Side-chain swaps in a minibinder designed against a MerR-type protein

The target was an HTH MerR-type domain-containing protein from Chloroflexota, possibly represented here by a single domain. The site was a mostly helical surface on which hydrophobic side chains lay beside a cluster of charged and polar ones. Every structure and binding outcome below was computed, not measured.

Target sequence: MQQASELWDDPCYAIGVAAEMVSLHPQTLRRYEEFGLVVPARRAGRRRYSPRDIERLQHISSLSNELGLNLAGVEVIIRLNTRVDEMQAELEELRTDRMRQEAQIAALQAELCRRDAPAHTHREHAGAPAPVTVSGAIETPTQ

Starting binder sequence: SPRDQLREHIEELRPRNIRKRRKAKRDAEEASRAGDPVARDMARQNAEDYQGAIELLERFLELLA

Backbone model:
Amino acid sequence: MQQASELWDDPCYAIGVAAEMVSLHPQTLRRYEEFGLVVPARRAGRRRYSPRDIERLQHISSLSNELGLNLAGVEVIIRLNTRVDEMQAELEELRTDRMRQEAQIAALQAELCRRDAPAHTHREHAGAPAPVTVSGAIETPTQ
Amino acid sequence: SPRDQLREHIEELRPRNIRKRRKAKRDAEEASRAGDPVARDMARQNAEDYQGAIELLERFLELLA
């Protein structure tokens, strides 16, 4: 059963076809692989490139041209960008955690204010067991 | 800090590229002994590429100093 996403990762292009598609020499693609910039699949011992690999080859070629860097330099830049992306993801996780904690504090503060409100706001809970969602000891001493 | 983390990563990449340059130089010597000038010239080019990457990384460390 084939799906569109499986075709995107289907390693169907031989090195000569892939090279032509990106306007590069096949030996350039071998150098890209040697530097770890692309990792094509092997089918029957031959390199096969997926459409995703073609997109990556185009990106590497464009980056190399824009920066004027050799392939080892491009590889360094890619590794640094990956590390920056990881650091940005970690920062976003910390920001999300902080926002969640702030929302929890705000919700607890709102609940405490609601418990001090007039009795009619508590009538909807009168038919249930006395829920103590915040604490089981409402007489905790203040510090 | 982010600056310290980036510096540490760059400091890890530098010896990696030094090792790759050393390997490329060994590959060039082996290809020369095997009488394969195409493989020799390619390995020599790779060694030059890794040297450029080492120099780039050293420039980054200066900027982060």

In the starting model, the first helix of the 65-residue binder lay along target Glu75, Arg79, Leu80, Arg83 and Met87. The second ran from target Arg31, Glu34 and Phe35, past the loop at Asn70, to Ala72, Val76, Ile77 and Leu80. All swaps were made in the binder, on the current lead (initially the starting design), and were carried forward only where stated.

1. In L6F/H9R/D49F/G52A, the outgoing Asp49 had formed a salt bridge with target Arg31 and touched Phe35 and Asn70. His9 had rested on target Leu80 and Arg83, while Leu6 and Gly52 grazed Leu80 and Asn70, respectively. The variant was predicted to bind far less strongly than the current lead, and no reliable pose emerged. Phenylalanine cannot form the salt bridge, and Arg9 may have been repelled by target Arg83.

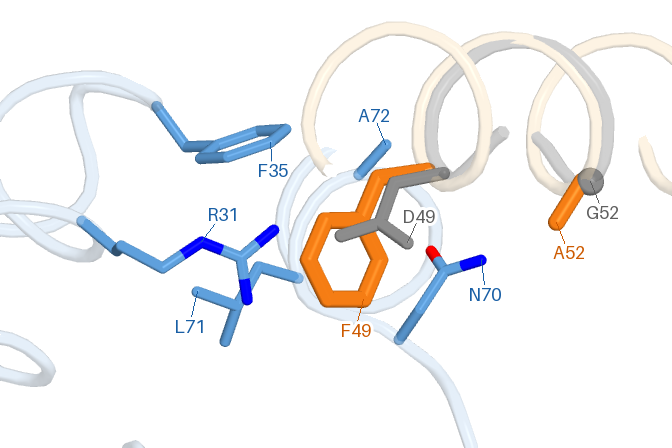
D49F and G52A overlaid on the earlier pose near target Arg31, Phe35 and Asn70, with old side chains gray, new ones orange and target residues blue. These views use one predicted model apiece and draw its polar contacts as dashes; a bond that most other predictions lack is treated as absent in the text.

2. R16Q/E48D/L57W replaced Arg16, which paired with target Glu75 close to the like-charged Arg79; Glu48, which brushed target Asn70; and Leu57, which lay against target Val76. These swaps were expected to lower affinity sharply. The binder's placement was uncertain, but the lost charge pair and the bulk of tryptophan were plausible causes.

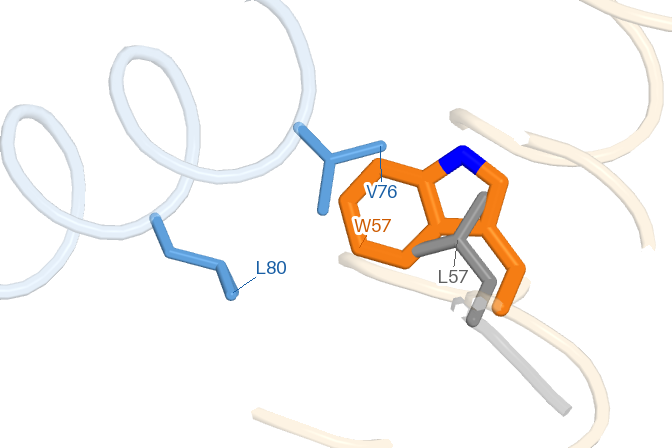
L57W beside target Val76 and Leu80.

3. R16D/Y50V/A53Q/L57V altered the partner of target Glu75 along with three packing residues: Tyr50 on target Phe35 and Ala72, Ala53 on Ala72, and Leu57 on Val76. The substitutions greatly reduced predicted affinity and left no dependable complex. Aspartate could have repelled Glu75, while the valines offered less surface and glutamine may have crowded Ala72.

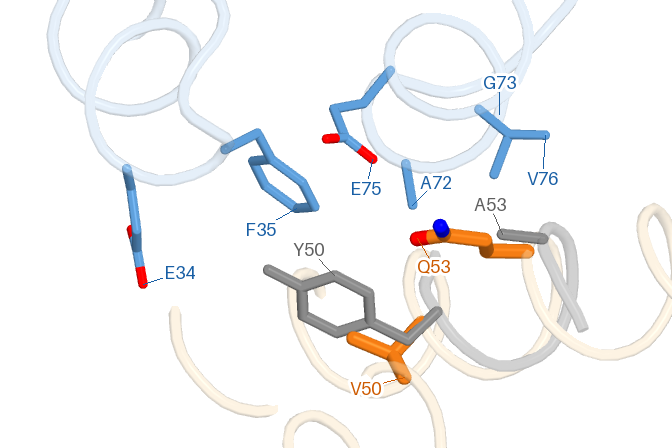
A53Q and Y50V superimposed on the earlier pose, near target Phe35, Ala72 and Val76.

4. H9Y/E48A/D49E changed His9, on target Leu80 and Arg83; Glu48, at the edge of target Asn70; and Asp49, which met target Arg31, Phe35 and Asn70. This variant was predicted to bind far more strongly and became the current lead. Glu49 kept the aspartate's contacts and added hydrogen bonds to Asn70 and to the backbone of target Leu71 and Ala72. Tyr9 also reached target Arg79, Ala48 still only grazed Asn70, and the unchanged binder Leu56 gained packing on target Gly73 and Ile77. Glutamate's extra methylene probably brought its carboxylate within reach of backbone amides, although no swap was tested alone.

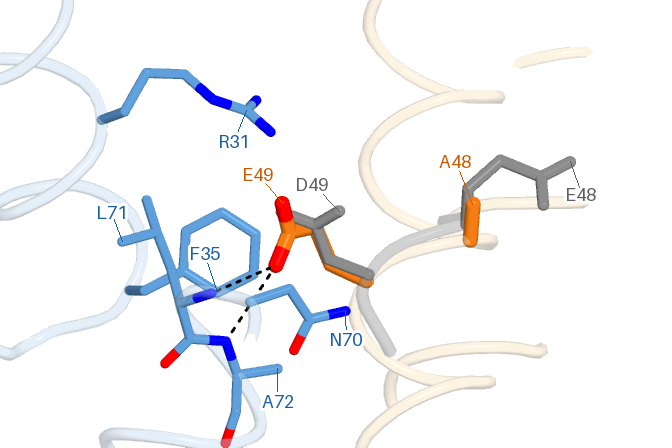
D49E and E48A with target Arg31, Phe35, Asn70, Leu71 and Ala72.

5. Y9F/N46D/E49D/Q51E revisited Tyr9, on target Arg79, Leu80 and Arg83, and Glu49, between target Arg31 and the loop. Asn46 had hydrogen-bonded to target Arg31 and Glu34 and touched Phe35; Gln51 had no lasting contact. The combination was expected to lower affinity substantially. Phe9 kept the same neighbours and Glu51 stayed clear, but Asp49 lost the added hydrogen bonds, and binder Leu56 lost target Gly73. Asp46 gained a salt bridge with Arg31 while bringing negative charge near Glu34. The shorter reach and that repulsion likely outweighed the new pairing.

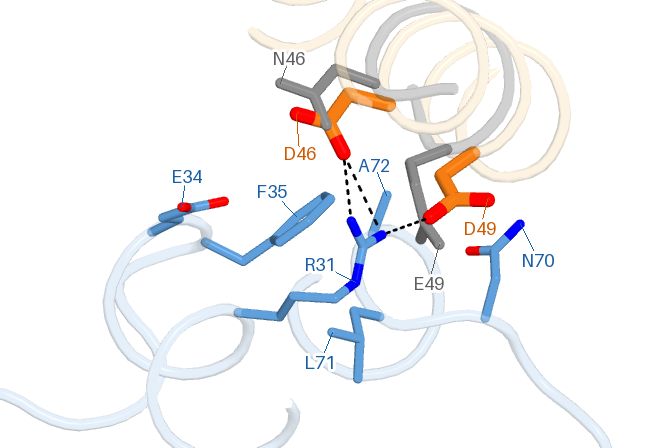
E49D and N46D with target Arg31, Glu34, Phe35 and Asn70.

6. L56V/L57D exchanged two adjacent leucines, the first nestled among target Leu69, Gly73, Val76 and Ile77, the second against Val76. The substitutions strongly reduced modelled affinity, and the binder could not be placed with confidence. Valine may have underfilled this hydrophobic patch, and aspartate would pay a desolvation cost beside it.

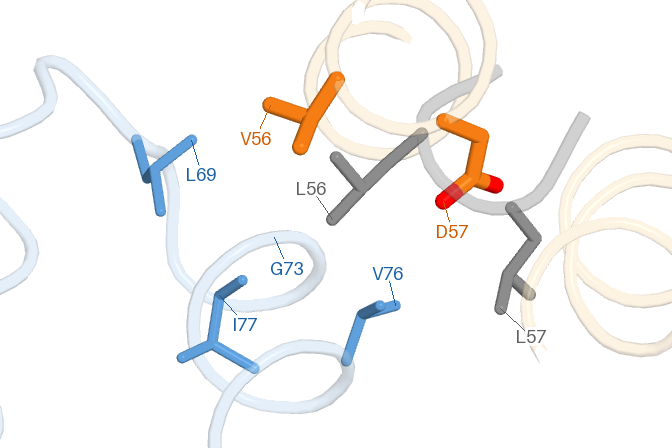
L56V and L57D facing target Leu69, Gly73, Val76 and Ile77.

7. Q45L/E49S/F60H replaced Gln45, which skimmed target Arg31; Glu49, with its salt bridge and hydrogen bonds; and Phe60, which covered target Ile77 and Leu80. Binding was predicted to be much weaker than for the current lead, with no trustworthy pose. Serine lacks glutamate's charge and length, and histidine was probably too polar for two aliphatic partners.

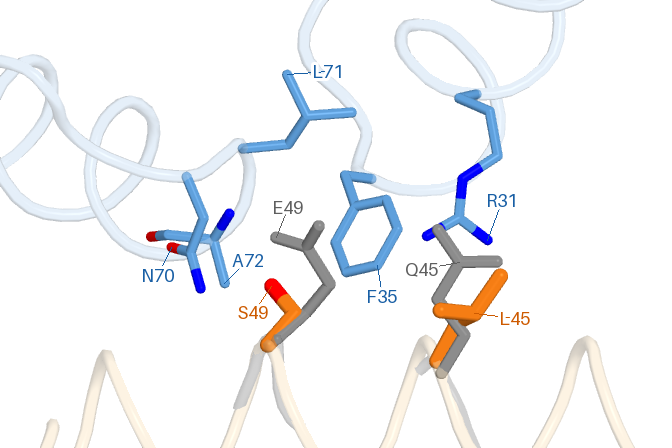
E49S and Q45L laid onto the earlier pose, near target Arg31, Phe35 and Asn70.

8. L6F/R16K/Y50K/L56A involved both helices. Leu6 had lightly touched target Leu80, Val84 and Met87, Arg16 had paired with Glu75, Tyr50 had covered Phe35 and Ala72, and Leu56 had occupied the patch around Ile77. The swaps were expected to lower affinity steeply, and the pose was unresolved. Lysine preserved the charge at position 16, so the hydrophobic surface removed at 50 and 56 seemed the likelier cause.

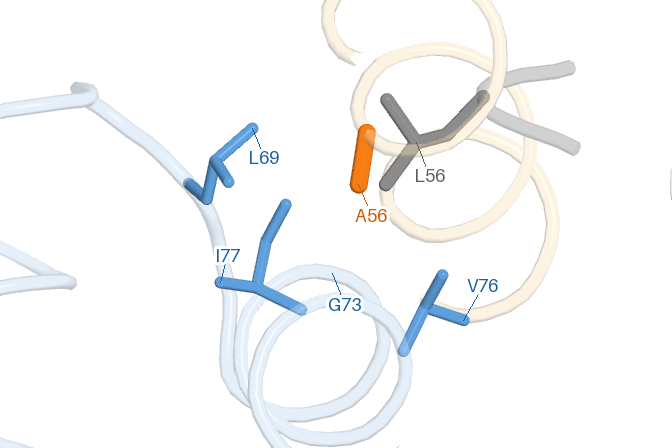
L56A opposite target Leu69, Gly73, Val76 and Ile77.

9. Of the residues changed in D4E/E30R/M42K/L63A, only Met42 had steadily touched the target, lying against Arg31. The substitutions enhanced predicted affinity, and the variant became the current lead. Lys42 formed a salt bridge with target Glu34, while the other three positions remained out of contact. That charge pair was the most evident explanation, though indirect effects of the other swaps could not be excluded.

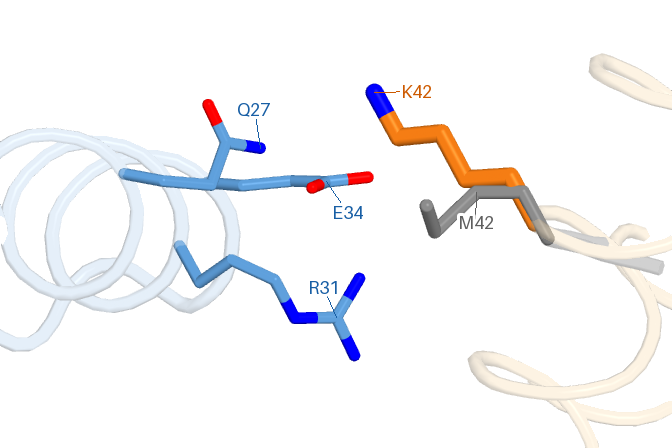
M42K with target Gln27, Arg31 and Glu34.

10. E49D/A53V/L56I changed Glu49, bonded to target Arg31 and the Asn70 to Ala72 stretch; Ala53, against target Ala72; and Leu56, among target Leu69, Gly73, Val76 and Ile77. The variant was predicted to bind much less strongly and gave no credible pose. Aspartate again shortened the reach at position 49, and the two beta-branched residues, which favor helices less, may have disturbed the close packing.

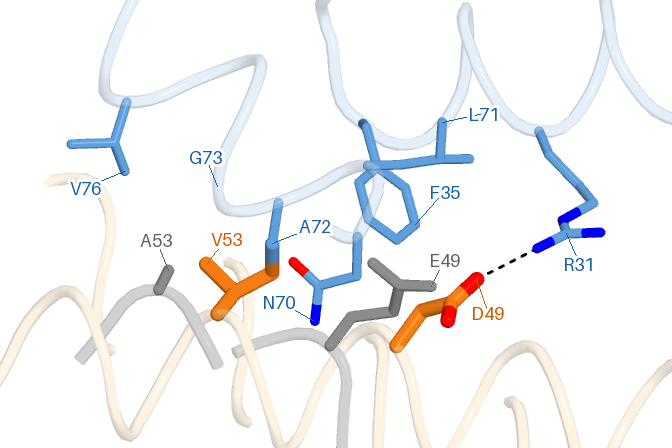
E49D and A53V near target Arg31, Asn70, Ala72 and Val76.

11. Q5L/I10V/N46R/E49H removed Gln5, which hydrogen-bonded to target Arg83 and touched Met87, and shortened Ile10, on target Leu80. It also replaced Asn46 and Glu49, both partners of target Arg31. A large drop in affinity was expected, and the binding geometry was left uncertain. Exchanging an acid for histidine while adding arginine probably made this surface inhospitable to Arg31.

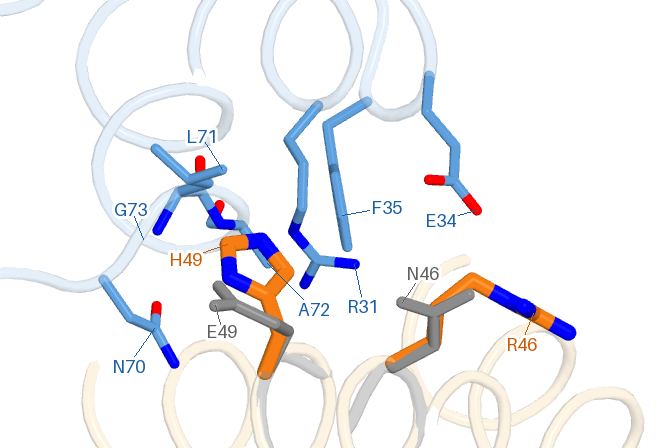
E49H and N46R overlaid on the earlier pose, near target Arg31, Glu34 and Asn70.

12. In I10F/N17L/K42N, the original residues had packed against target Leu80, brushed Val76 and paired with Glu34, respectively. The substitutions markedly reduced computed affinity, with no convincing complex. Asparagine could not maintain the salt bridge, and a rigid ring at position 10 may have fitted poorly.

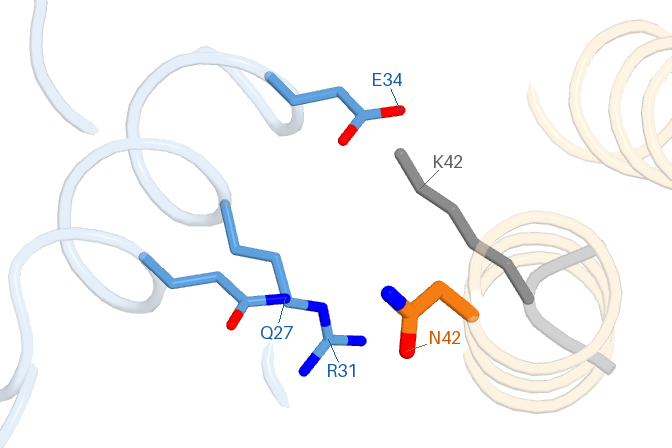
K42N with target Gln27, Arg31 and Glu34.

13. Y9F/E49D/G52N/L56I altered Tyr9, on target Arg79, Leu80 and Arg83; Glu49 and Gly52, respectively bonded to and grazing target Asn70; and Leu56, on the patch around target Ile77. Predicted binding fell far below that of the current lead, and no pose was well supported. The recurrence of E49D suggested lost hydrogen bonds again, but Y9F and L56I had also appeared in earlier weakened variants.

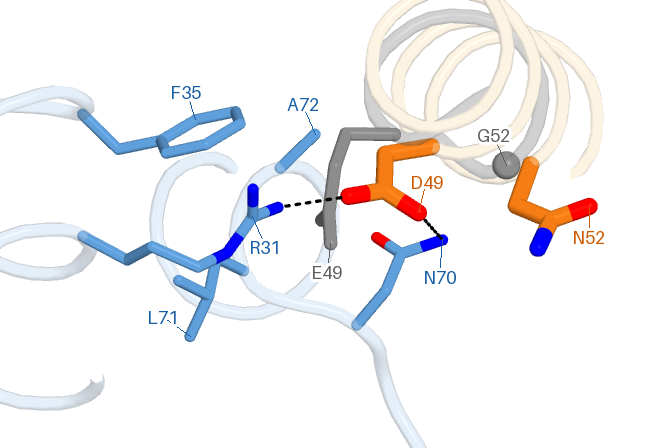
E49D and G52N beside target Arg31, Phe35 and Asn70.

14. I10M/A65S changed Ile10, which rested on target Leu80, and the terminal Ala65, which had no persistent contact. The pair was expected to raise affinity, and this variant became the current lead. Met10 still packed against Leu80 and Ser65 stayed free of the target, so the contacts did not explain the gain. A flexible, unbranched side chain may simply have fitted better.

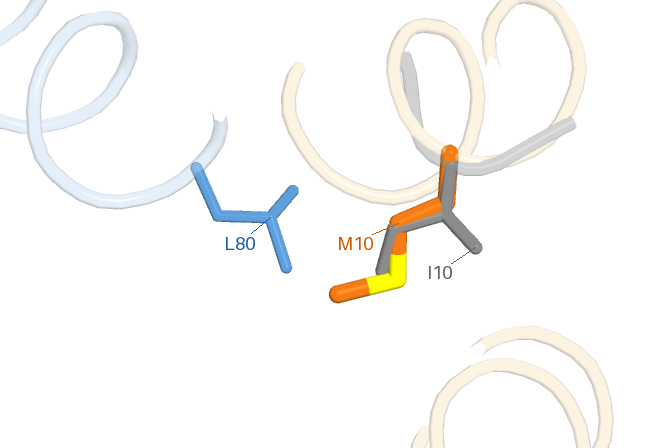
I10M against target Leu80.

15. E49R/Y50F/F60M replaced Glu49, the partner of target Arg31 and the loop; Tyr50, on target Phe35 and Ala72; and Phe60, on target Ile77 and Leu80. The substitutions reduced predicted affinity severely and yielded no reliable placement. Charge reversal beside Arg31 was the leading suspect, since the other two swaps retained hydrophobic side chains.

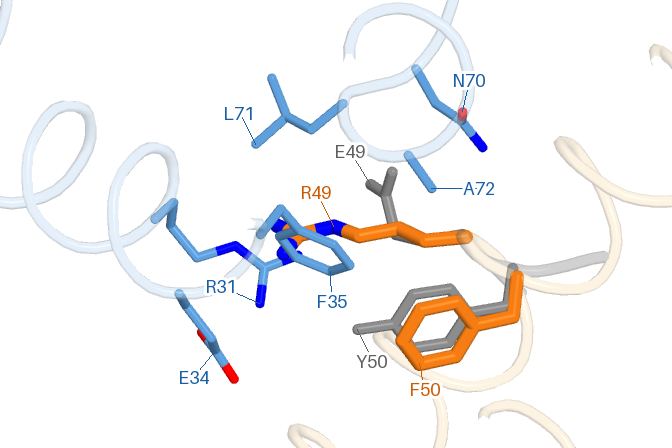
E49R and Y50F superimposed on the earlier pose, near target Arg31, Phe35 and Ala72.

16. Y9K/L13F/R16H/A53Q changed Tyr9 and Leu13, which both lay on target Arg79 and Leu80, with Tyr9 also meeting Arg83. Arg16 had paired with target Glu75, and Ala53 had touched Ala72. The variant was predicted to bind far more weakly, in no well-defined pose. Lysine would bring positive charge near two target arginines, while the mostly neutral histidine would pair poorly with Glu75.

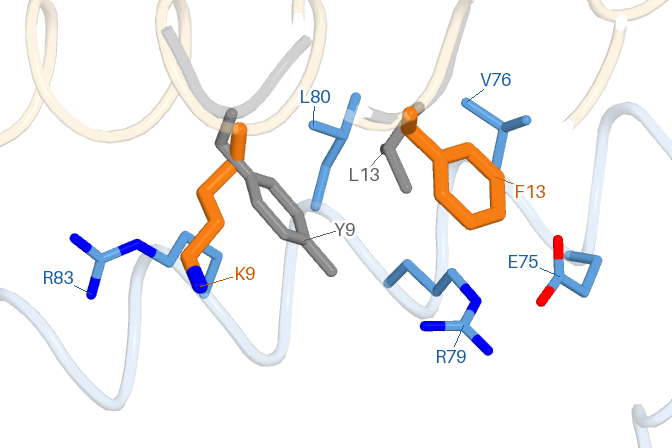
L13F and Y9K laid onto the earlier pose, near target Arg79, Leu80 and Arg83.

17. L13E/R16K/N46I/A48L replaced Leu13, on target Arg79 and Leu80; Arg16, paired with target Glu75; Asn46, hydrogen-bonded to target Arg31 and Glu34; and Ala48, which skimmed target Asn70. The swaps were expected to lower affinity greatly, and the complex could not be modelled with confidence. Glutamate probably suited Leu80 poorly despite the nearby Arg79, and isoleucine could not reproduce asparagine's hydrogen bonds.

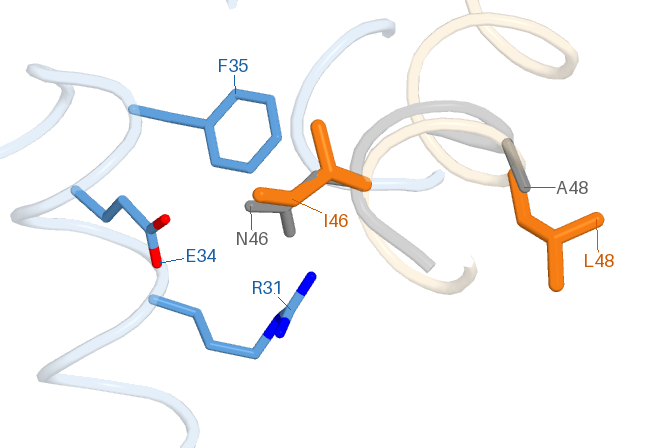
N46I and A48L near target Arg31, Glu34 and Phe35.

The best design overall was variant 14, which accumulated D4E/H9Y/I10M/E30R/M42K/E48A/D49E/L63A/A65S. It was predicted to bind far more strongly than the starting design, through a confidently modelled interface.

Final binder sequence: SPREQLREYMEELRPRNIRKRRKAKRDAERASRAGDPVARDKARQNAAEYQGAIELLERFLEALS

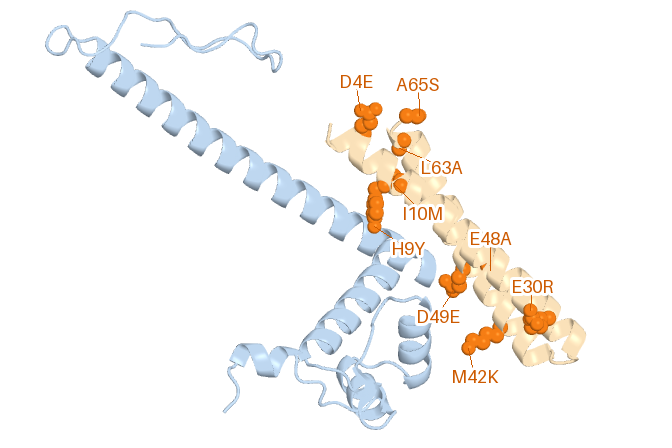
The whole final complex, with the target pale blue, the binder pale orange and side chains differing from the start as orange spheres.

At the polar end of the site, the predictions favored glutamate at binder position 49, charged to pair with target Arg31 and long enough to reach the backbone of Leu71 and Ala72. Beside it they favored a neutral Asn46, bonding to both target Arg31 and Glu34, and Lys42 opposite Glu34. Along the hydrophobic surface, they favored Tyr50 on target Phe35, a small Ala53 against Ala72, leucines at 56 and 57 around Val76, and Phe60 over Ile77 and Leu80. On the binder's first helix, Tyr9, Met10 and Leu13 enclosed target Leu80, flanked by Gln5 bonding to Arg83 and Arg16 pairing with Glu75.

Because swaps always came in groups, each preference remained an inference. The predictions argued against shortening, neutralizing or reversing the acid at binder position 49, placing positive charge at 9, putting acids at 13, 46 or 57, enlarging Ala53, and trimming or reshaping Leu56.